# Side-chain edits in a minibinder against a LytTR family transcriptional regulator

The target is a LytTR family transcriptional regulator from an unclassified Sphingobacterium, possibly a single domain of it.

Target sequence: MILSQANDCHLALVDIPNGNQPLKLLPSDFIFAKSMDNYCMIYFRKDGMVKKQMVRITLSRLSELLNTRSIHRCHRSFLVNFEKILVKEGNAQGFLLRFADTEDCAVISRSALESVRPYLSD

Starting binder: QDDKAMAKAFIEQAQDIMNSPNKKIMKAFLKILKAYIKERMRKIKEKKGKLSEEEEEEEEEMLEDLYAILKFLKLFIEELEEEEEEQQ

Computed backbone of the complex, before any changes:
């Protein structure tokens, strides 16, 4: 089994299919995705900045392609890299998640808390 | 082919606009995009029954991409308007 970053000698870009403009990214550069219908807005780091790109893909398929322990579904509309969470704020809907270098947020739903609790720091 | 190139240009321009958001530019683009979608829907109706199955699938996919851009653009405009209100 290949674990730790020291064992990622195959730091391979993941190809995320996008008919007009394929998106290639390292899973460690993925921050979160928000779905809308059959599309996701994917937030990722490129050249030191957070970029976002619309891709025709489901969150389930995106999660399968990224295949990364820290990346989980935590809301019907969000897929999140839990290693990238900067701030976690409790509210009536669950938790609001904030990330570095972007004002856009993700959400952990109340129903998802049990499944993602192991990946939340305190 | 000209229609495919036009749709691709809209998609590429929308990506640039969403990555460097400016409310005035986004609202102007939204109006143009809405007009383009209406025109495409009208042309599809005129061609009803004349398109191959593959051509219909291509037109439907193009419209879906354009509608997705429209929905995301509206979301980002709302976020910019909320930021302006918070500064007041």
């Amino acid at each position: 089994m290949i674990l730790s970053q020291a064992n990622d000698c195959h730091l391979a870009l993941v190809d995320i299919p996008n008919g007009n403009q394929p998106l290639k990214l390292l899973p460690s550069d993925f921050i979160f995705a928000k779905s809308m219908d059959n599309y996701c807005m994917i937030y990722f780091r490129k050249d030191g900045m957070v970029k976002k790109q619309m891709v025709r893909i489901t969150l389930s398929r995106l999660s399968e392609l990224l295949n990364t322990r820290s990346i989980h579904r935590c809301h019907r509309s969000f897929l999140v890299n839990f290693e990238k969470i900067l701030v976690k704020e409790g509210n009536a809907q669950g938790f609001l998640l904030r990330f570095a270098d972007t004002e856009d947020c993700a959400v952990i739903s109340r129903s998802a808390l049990e499944s993602v609790r192991p990946y939340l720091s305190d | 082919q000209d229609d495919k190139a036009m749709a691709k240009a809209f998609i590429e321009q929308a990506q640039d606009i969403m990555n460097s958001p400016n409310k005035k530019i986004m609202k102007a683009f939204l109006k143009i995009l809405k007009a383009y979608i209406k025109e495409r829907m009208r042309k599809i109706k005129e061609k009803k029954g004349k398109l191959s199955e593959e051509e219909e699938e291509e037109e439907e996919e193009m419209l879906e991409d354009l509608y997705a851009i429209l929905k995301f653009l509206k979301l980002f405009i709302e976020e910019l308007e909320e930021e302006e209100e918070e500064q007041q």

All structures and binding outcomes here come from computation rather than experiment.

## F76R

If the starting design, the initial running best, is edited by F76R, it is predicted to bind far less strongly. Binder Phe76, on helix 3, rests against target Met41 and Lys52, whereas the arginine variant has no reliable pose. A positive charge probably suits neither the nonpolar methionine nor the like-charged lysine.

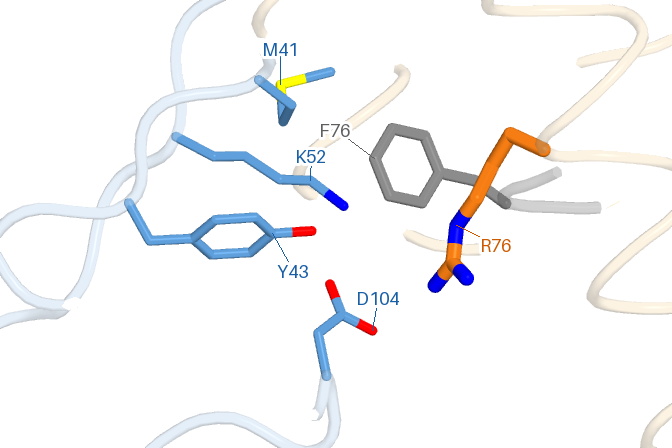
F76R beside target Met41, Tyr43, Lys52 and Asp104, with the old side chain gray, the new one orange and target residues blue. In every panel, a dashed line is a polar contact in that particular model; some don't hold up in repeat predictions, and the text doesn't count them.

## Q15L+E64V

Variant Q15L+E64V behaves in the model as a severely compromised binder. Gln15, on binder helix 1, lies against target Gln53 and Met54 and hydrogen-bonds to the Met54 backbone, while binder Glu64 forms a salt bridge with target Arg56. Neither replacement has a polar side chain to continue these bonds, but the placement is uncertain and the edits cannot be separated.

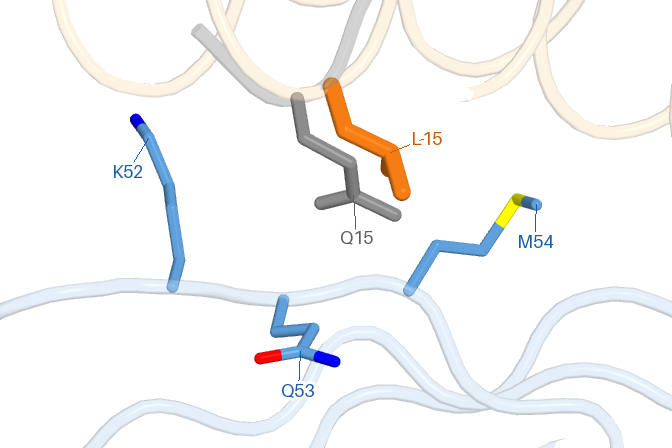
Q15L, overlaid on the earlier pose, near target Lys52, Gln53 and Met54.

## F72L+E79S

If F72L+E79S is introduced, the computed verdict is severe impairment. Binder Phe72 covers target Met36, Met41 and Met54, whose flexible, sulfur-containing side chains suit an aromatic ring. Leucine may cover them too poorly for any relief of repulsion between binder Glu79 and target Asp104 to compensate, although no dependable pose confirms this.

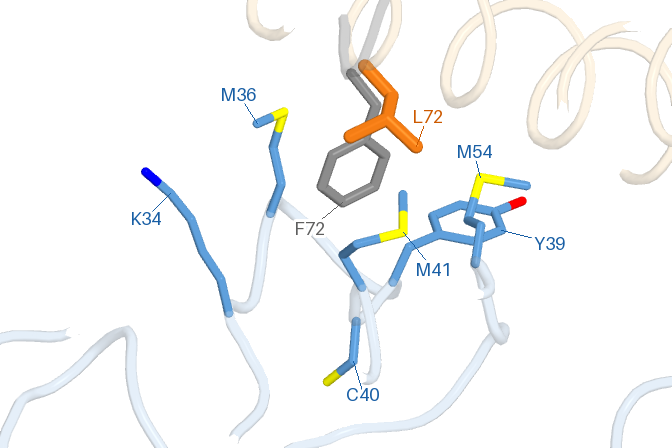
F72L, overlaid on the earlier pose, among target Met36, Met41 and Met54.

## E64K

For the E64K variant, we expect weaker binding than the running best's. The edit replaces the binder's negative partner for target Arg56 with a positive side chain. The complex is not modelled with confidence, but turning attraction into repulsion is a plausible cause.

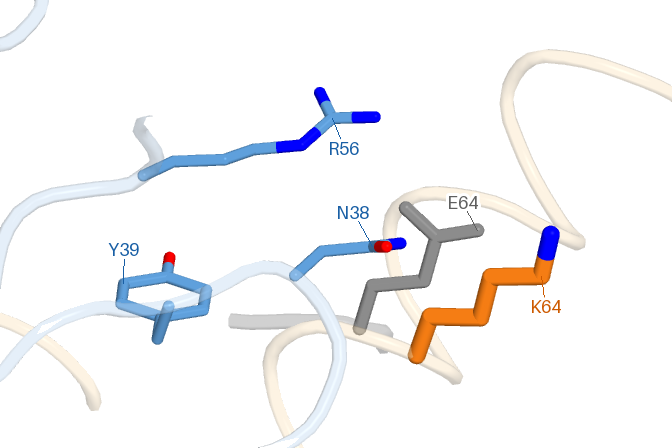
E64K near target Asn38, Tyr39 and Arg56.

## E83N

With E83N, the binder likely ranks alongside the running best, and the edit is not kept. Binder Glu83 only grazes target Glu103, and asparagine makes no lasting contact, so little appears to be lost or gained.

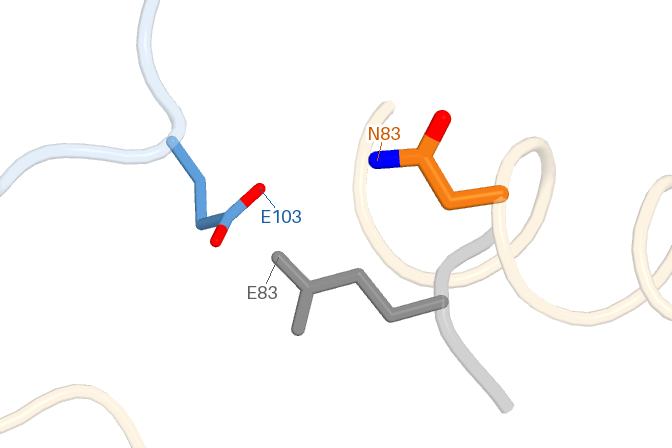
E83N near target Glu103.

## D65Y+F72V

The D65Y+F72V pair sharply compromises predicted affinity. Binder Asp65 packs against and hydrogen-bonds to target Tyr39, and pairs with target Arg56. Tyrosine removes that charge and adds bulk, while valine takes the binder's ring away from the methionine patch. Either could explain why the variant finds no convincing position.

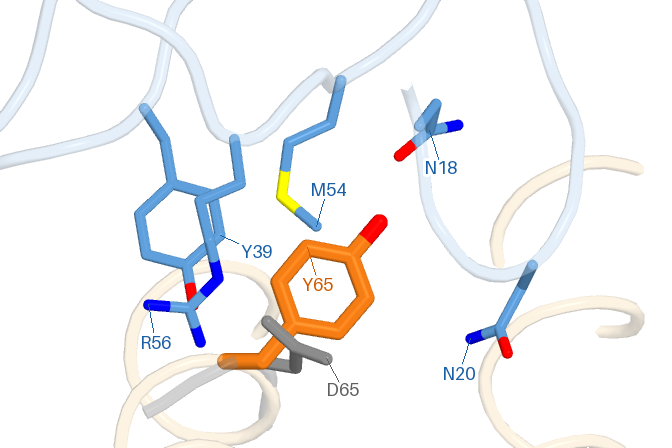
D65Y, overlaid on the earlier pose, near target Tyr39, Met54 and Arg56.

## E61P+I69L

Edited by E61P+I69L, the binder is predicted to bind much less strongly. Binder Glu61 touches target Arg56 and hydrogen-bonds to it through the backbone, and binder Ile69 sits on target Met54. Proline may distort helix 3 and leucine may fit differently, but neither effect is isolated and the binding geometry is unresolved.

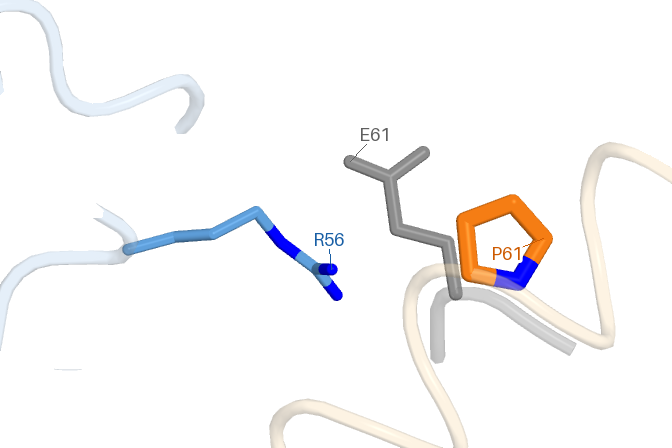
E61P, overlaid on the earlier pose, beside target Arg56.

## I11M+N19D

Variant I11M+N19D is modelled as a badly compromised binder. Both binder positions lie on helix 1, where Ile11 has no persistent target contact and Asn19 packs against target Lys52 and hydrogen-bonds to its backbone. That makes N19D the likelier cause, though the variant cannot be placed reliably.

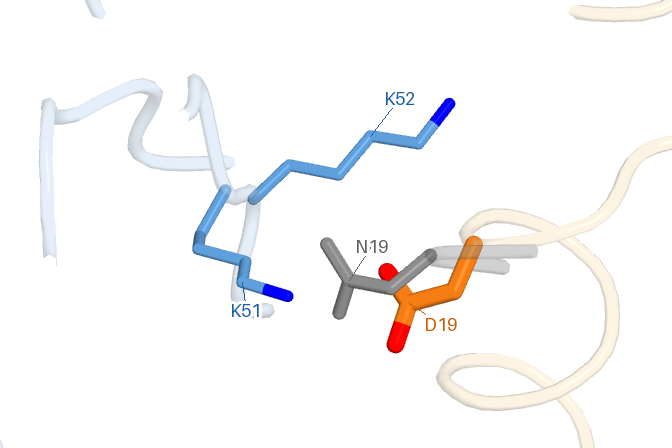
N19D near target Lys51 and Lys52.

## Q15N+E57A

If Q15N+E57A is introduced, the predicted verdict is impairment, with an uncertain pose. Asparagine keeps the amide of binder Gln15 but is one carbon shorter, so it may not reach the backbone of target Met54. Binder Glu57 has no regular target partner, although an indirect effect of its replacement remains possible.

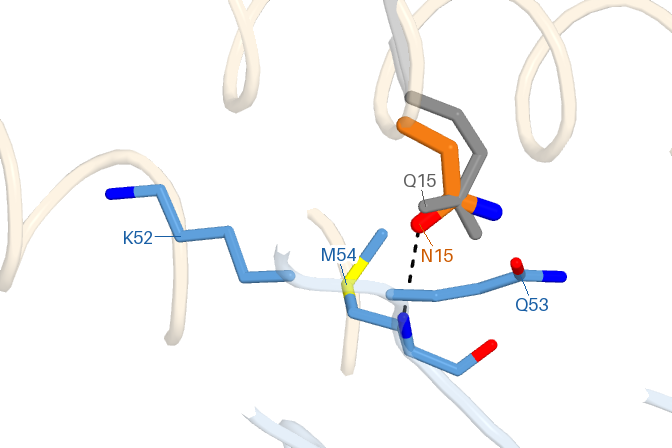
Q15N beside target Lys52, Gln53 and Met54.

## N19D

For N19D alone, we expect far weaker binding than the running best's, so this edit suffices for a large loss without I11M. No trustworthy pose emerges, even though an acid might seem suited to target Lys51 and Lys52. Binder Asn19, however, bonds to the Lys52 backbone, probably as a hydrogen-bond donor, a role that a charged aspartate side chain cannot fill.

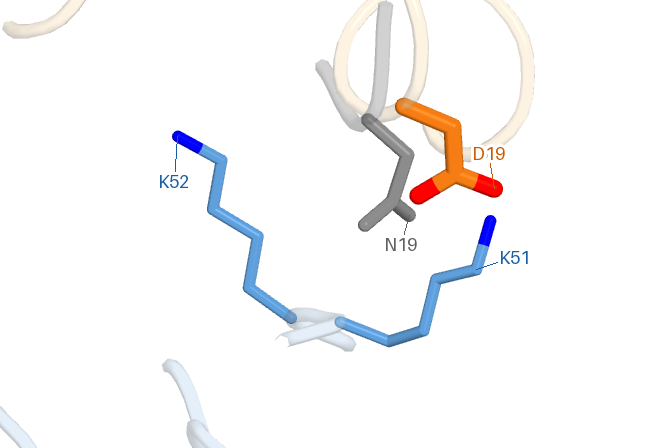
N19D, overlaid on the earlier pose, beside target Lys51 and Lys52.

## E61Q+E83M

With E61Q+E83M, the binder likely ranks above the running best, and both edits are carried forward. Binder Gln61 still lies against target Arg56 and now hydrogen-bonds to both it and target Tyr39, although binder Asp65 loses its salt bridge to Arg56. Binder Met83 only brushes target Glu103, as the glutamate did. The amide's ability to both donate and accept hydrogen bonds may explain the gain, but neither edit is tested alone.

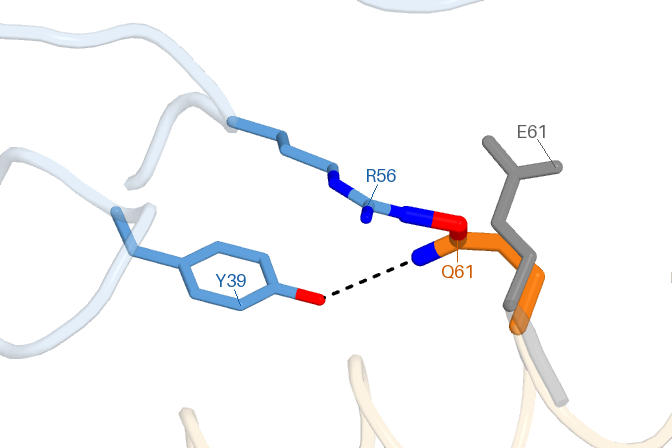
E61Q with target Tyr39 and Arg56.

## F76W

The F76W edit greatly compromises computed affinity and leaves the binder's placement in doubt. Tryptophan preserves aromatic character but may be too large for the space binder Phe76 occupies against target Met41 and Lys52. Since arginine also fares poorly, this site seems sensitive to shape as well as polarity.

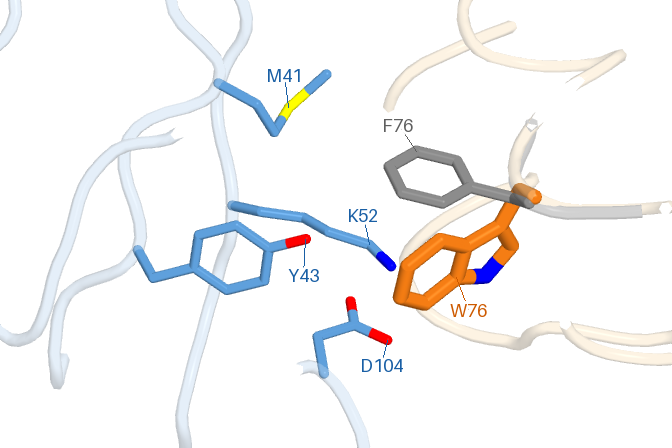
F76W, overlaid on the earlier pose, near target Met41, Tyr43, Lys52 and Asp104.

## E64Y+F76I

If the running best is edited by E64Y+F76I, it is expected to bind far less strongly. Tyrosine cannot keep binder Glu64's salt bridge to target Arg56, and branched isoleucine lacks the flat face that binder Phe76 presents to target Met41 and Lys52. Other edits at each position also lower predicted binding, so either may contribute, and no firm pose distinguishes them.

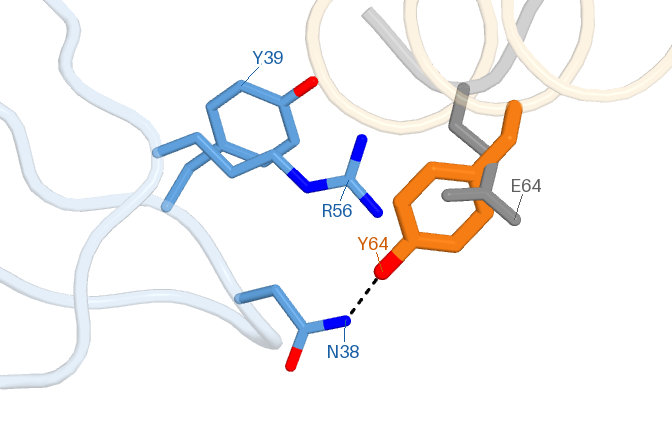
E64Y near target Asn38, Tyr39 and Arg56.

## A68Y

Variant A68Y behaves in the model as a greatly improved binder and becomes the running best. Binder Ala68 touches target Tyr39 and Met54, whereas the tyrosine spreads over target Met36, Asp37 and Tyr39 and hydrogen-bonds to Asp37. Nearby, binder Glu64 gains packing on target Tyr39, while binder Gln15 stops packing on target Met54 and binder Lys71 loses its salt bridge to target Asp37. The ring and its hydroxyl appear to outweigh these losses by engaging surface that alanine cannot reach.

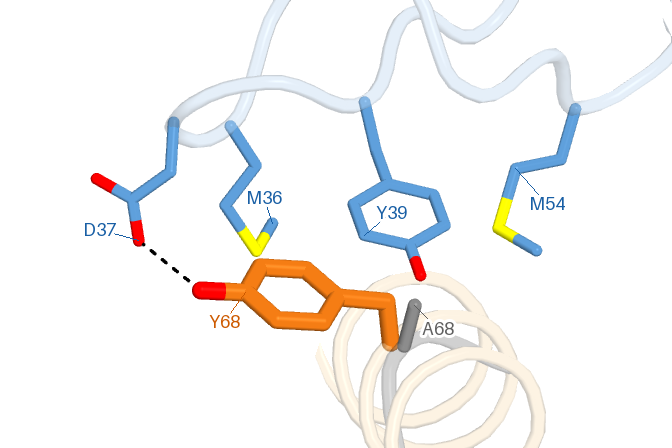
A68Y among target Met36, Asp37, Tyr39 and Met54.

## I69M

If I69M is introduced, the computed verdict is impairment. Binder residue 69 packs against target Met54 both before and after, so the contacts do not explain the loss. The more rigid, branched isoleucine may simply fit better.

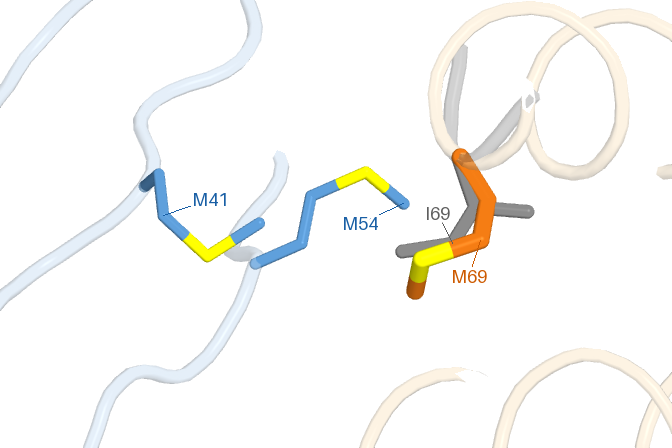
I69M near target Met41 and Met54.

## D65E+L75Y

For the D65E+L75Y variant, we expect much weaker binding than the running best's. Lengthening binder Asp65 could upset its hydrogen bonding with target Tyr39, and a ring replacing binder Leu75 could crowd target Lys34. With paired edits and no credible pose, both explanations remain tentative.

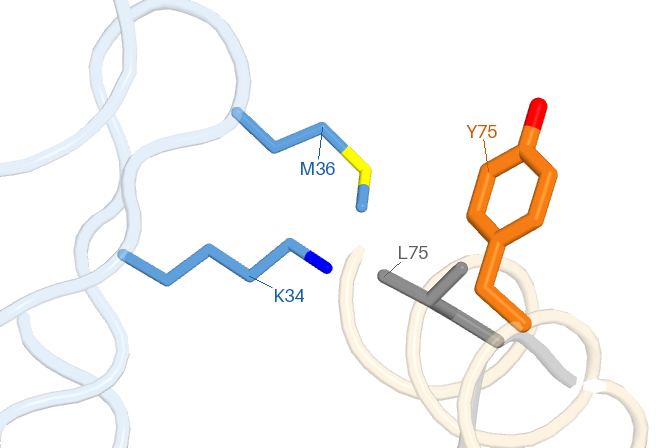
L75Y, overlaid on the earlier pose, near target Lys34 and Met36.

## L75M+M83R

With L75M+M83R, the binder likely ranks above the running best, and both edits are kept. Binder Met75 retains leucine's contact with target Lys34 and also reaches target Met36. Binder Arg83 lies against target Glu103, as Met83 does in the preceding design, and adds a salt bridge to target Asp104. Wider nonpolar packing and a charge matched to this acidic loop could both help, but their shares are unknown.

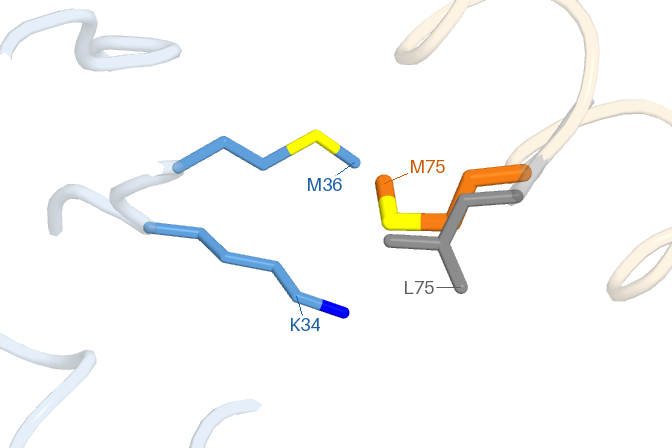
L75M with target Lys34 and Met36.

## The resulting design

The best design overall carries E61Q+A68Y+L75M+E83R relative to the start. It is predicted to bind far more strongly than the starting binder, and its interface is modelled with confidence.

Final binder: QDDKAMAKAFIEQAQDIMNSPNKKIMKAFLKILKAYIKERMRKIKEKKGKLSEEEEEEEEQMLEDLYYILKFLKMFIEELEEREEEQQ

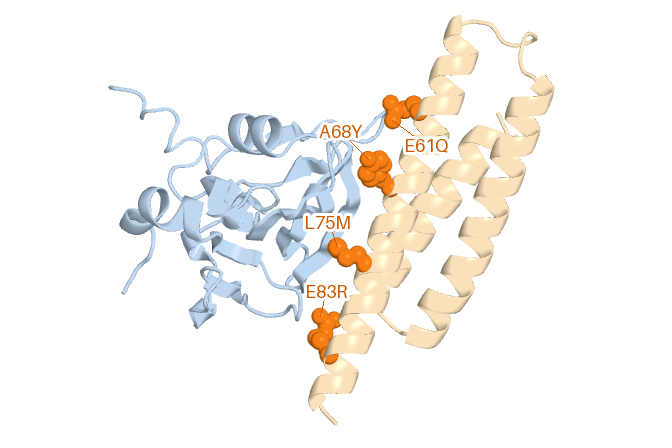
The whole final complex, with the target pale blue, the binder pale orange and side chains that differ from the start as orange spheres.

## What the target wants from a binder

The predictions favor a closely fitted nonpolar core on binder helix 3, with Phe72, Phe76 and Ile69 covering the target's Met36, Met41 and Met54. Tyrosine at binder position 68 extends this core to target Tyr39 and bonds to target Asp37, the clearest gain from a single edit. On helix 1, they favor keeping the amides of Gln15 and Asn19, which bond to the target's strand backbone at Met54 and Lys52.

Around target Tyr39 and Arg56, the favored binder residues are the polar Gln61, Glu64 and Asp65. Farther along helix 3, they are a flexible Met75 against target Lys34 and Met36, and a positive Arg83 by target Glu103 and Asp104. The support for positions 15, 61, 65, 72, 75 and 83 rests on contacts and paired edits, so it is less direct.

The single edits argue against arginine or tryptophan at binder position 76, aspartate at 19, lysine at 64 and methionine at 69. More tentatively, the paired edits argue against shrinking binder residue 72, altering Gln15 or Asp65, or placing proline at 61 or tyrosine at 75.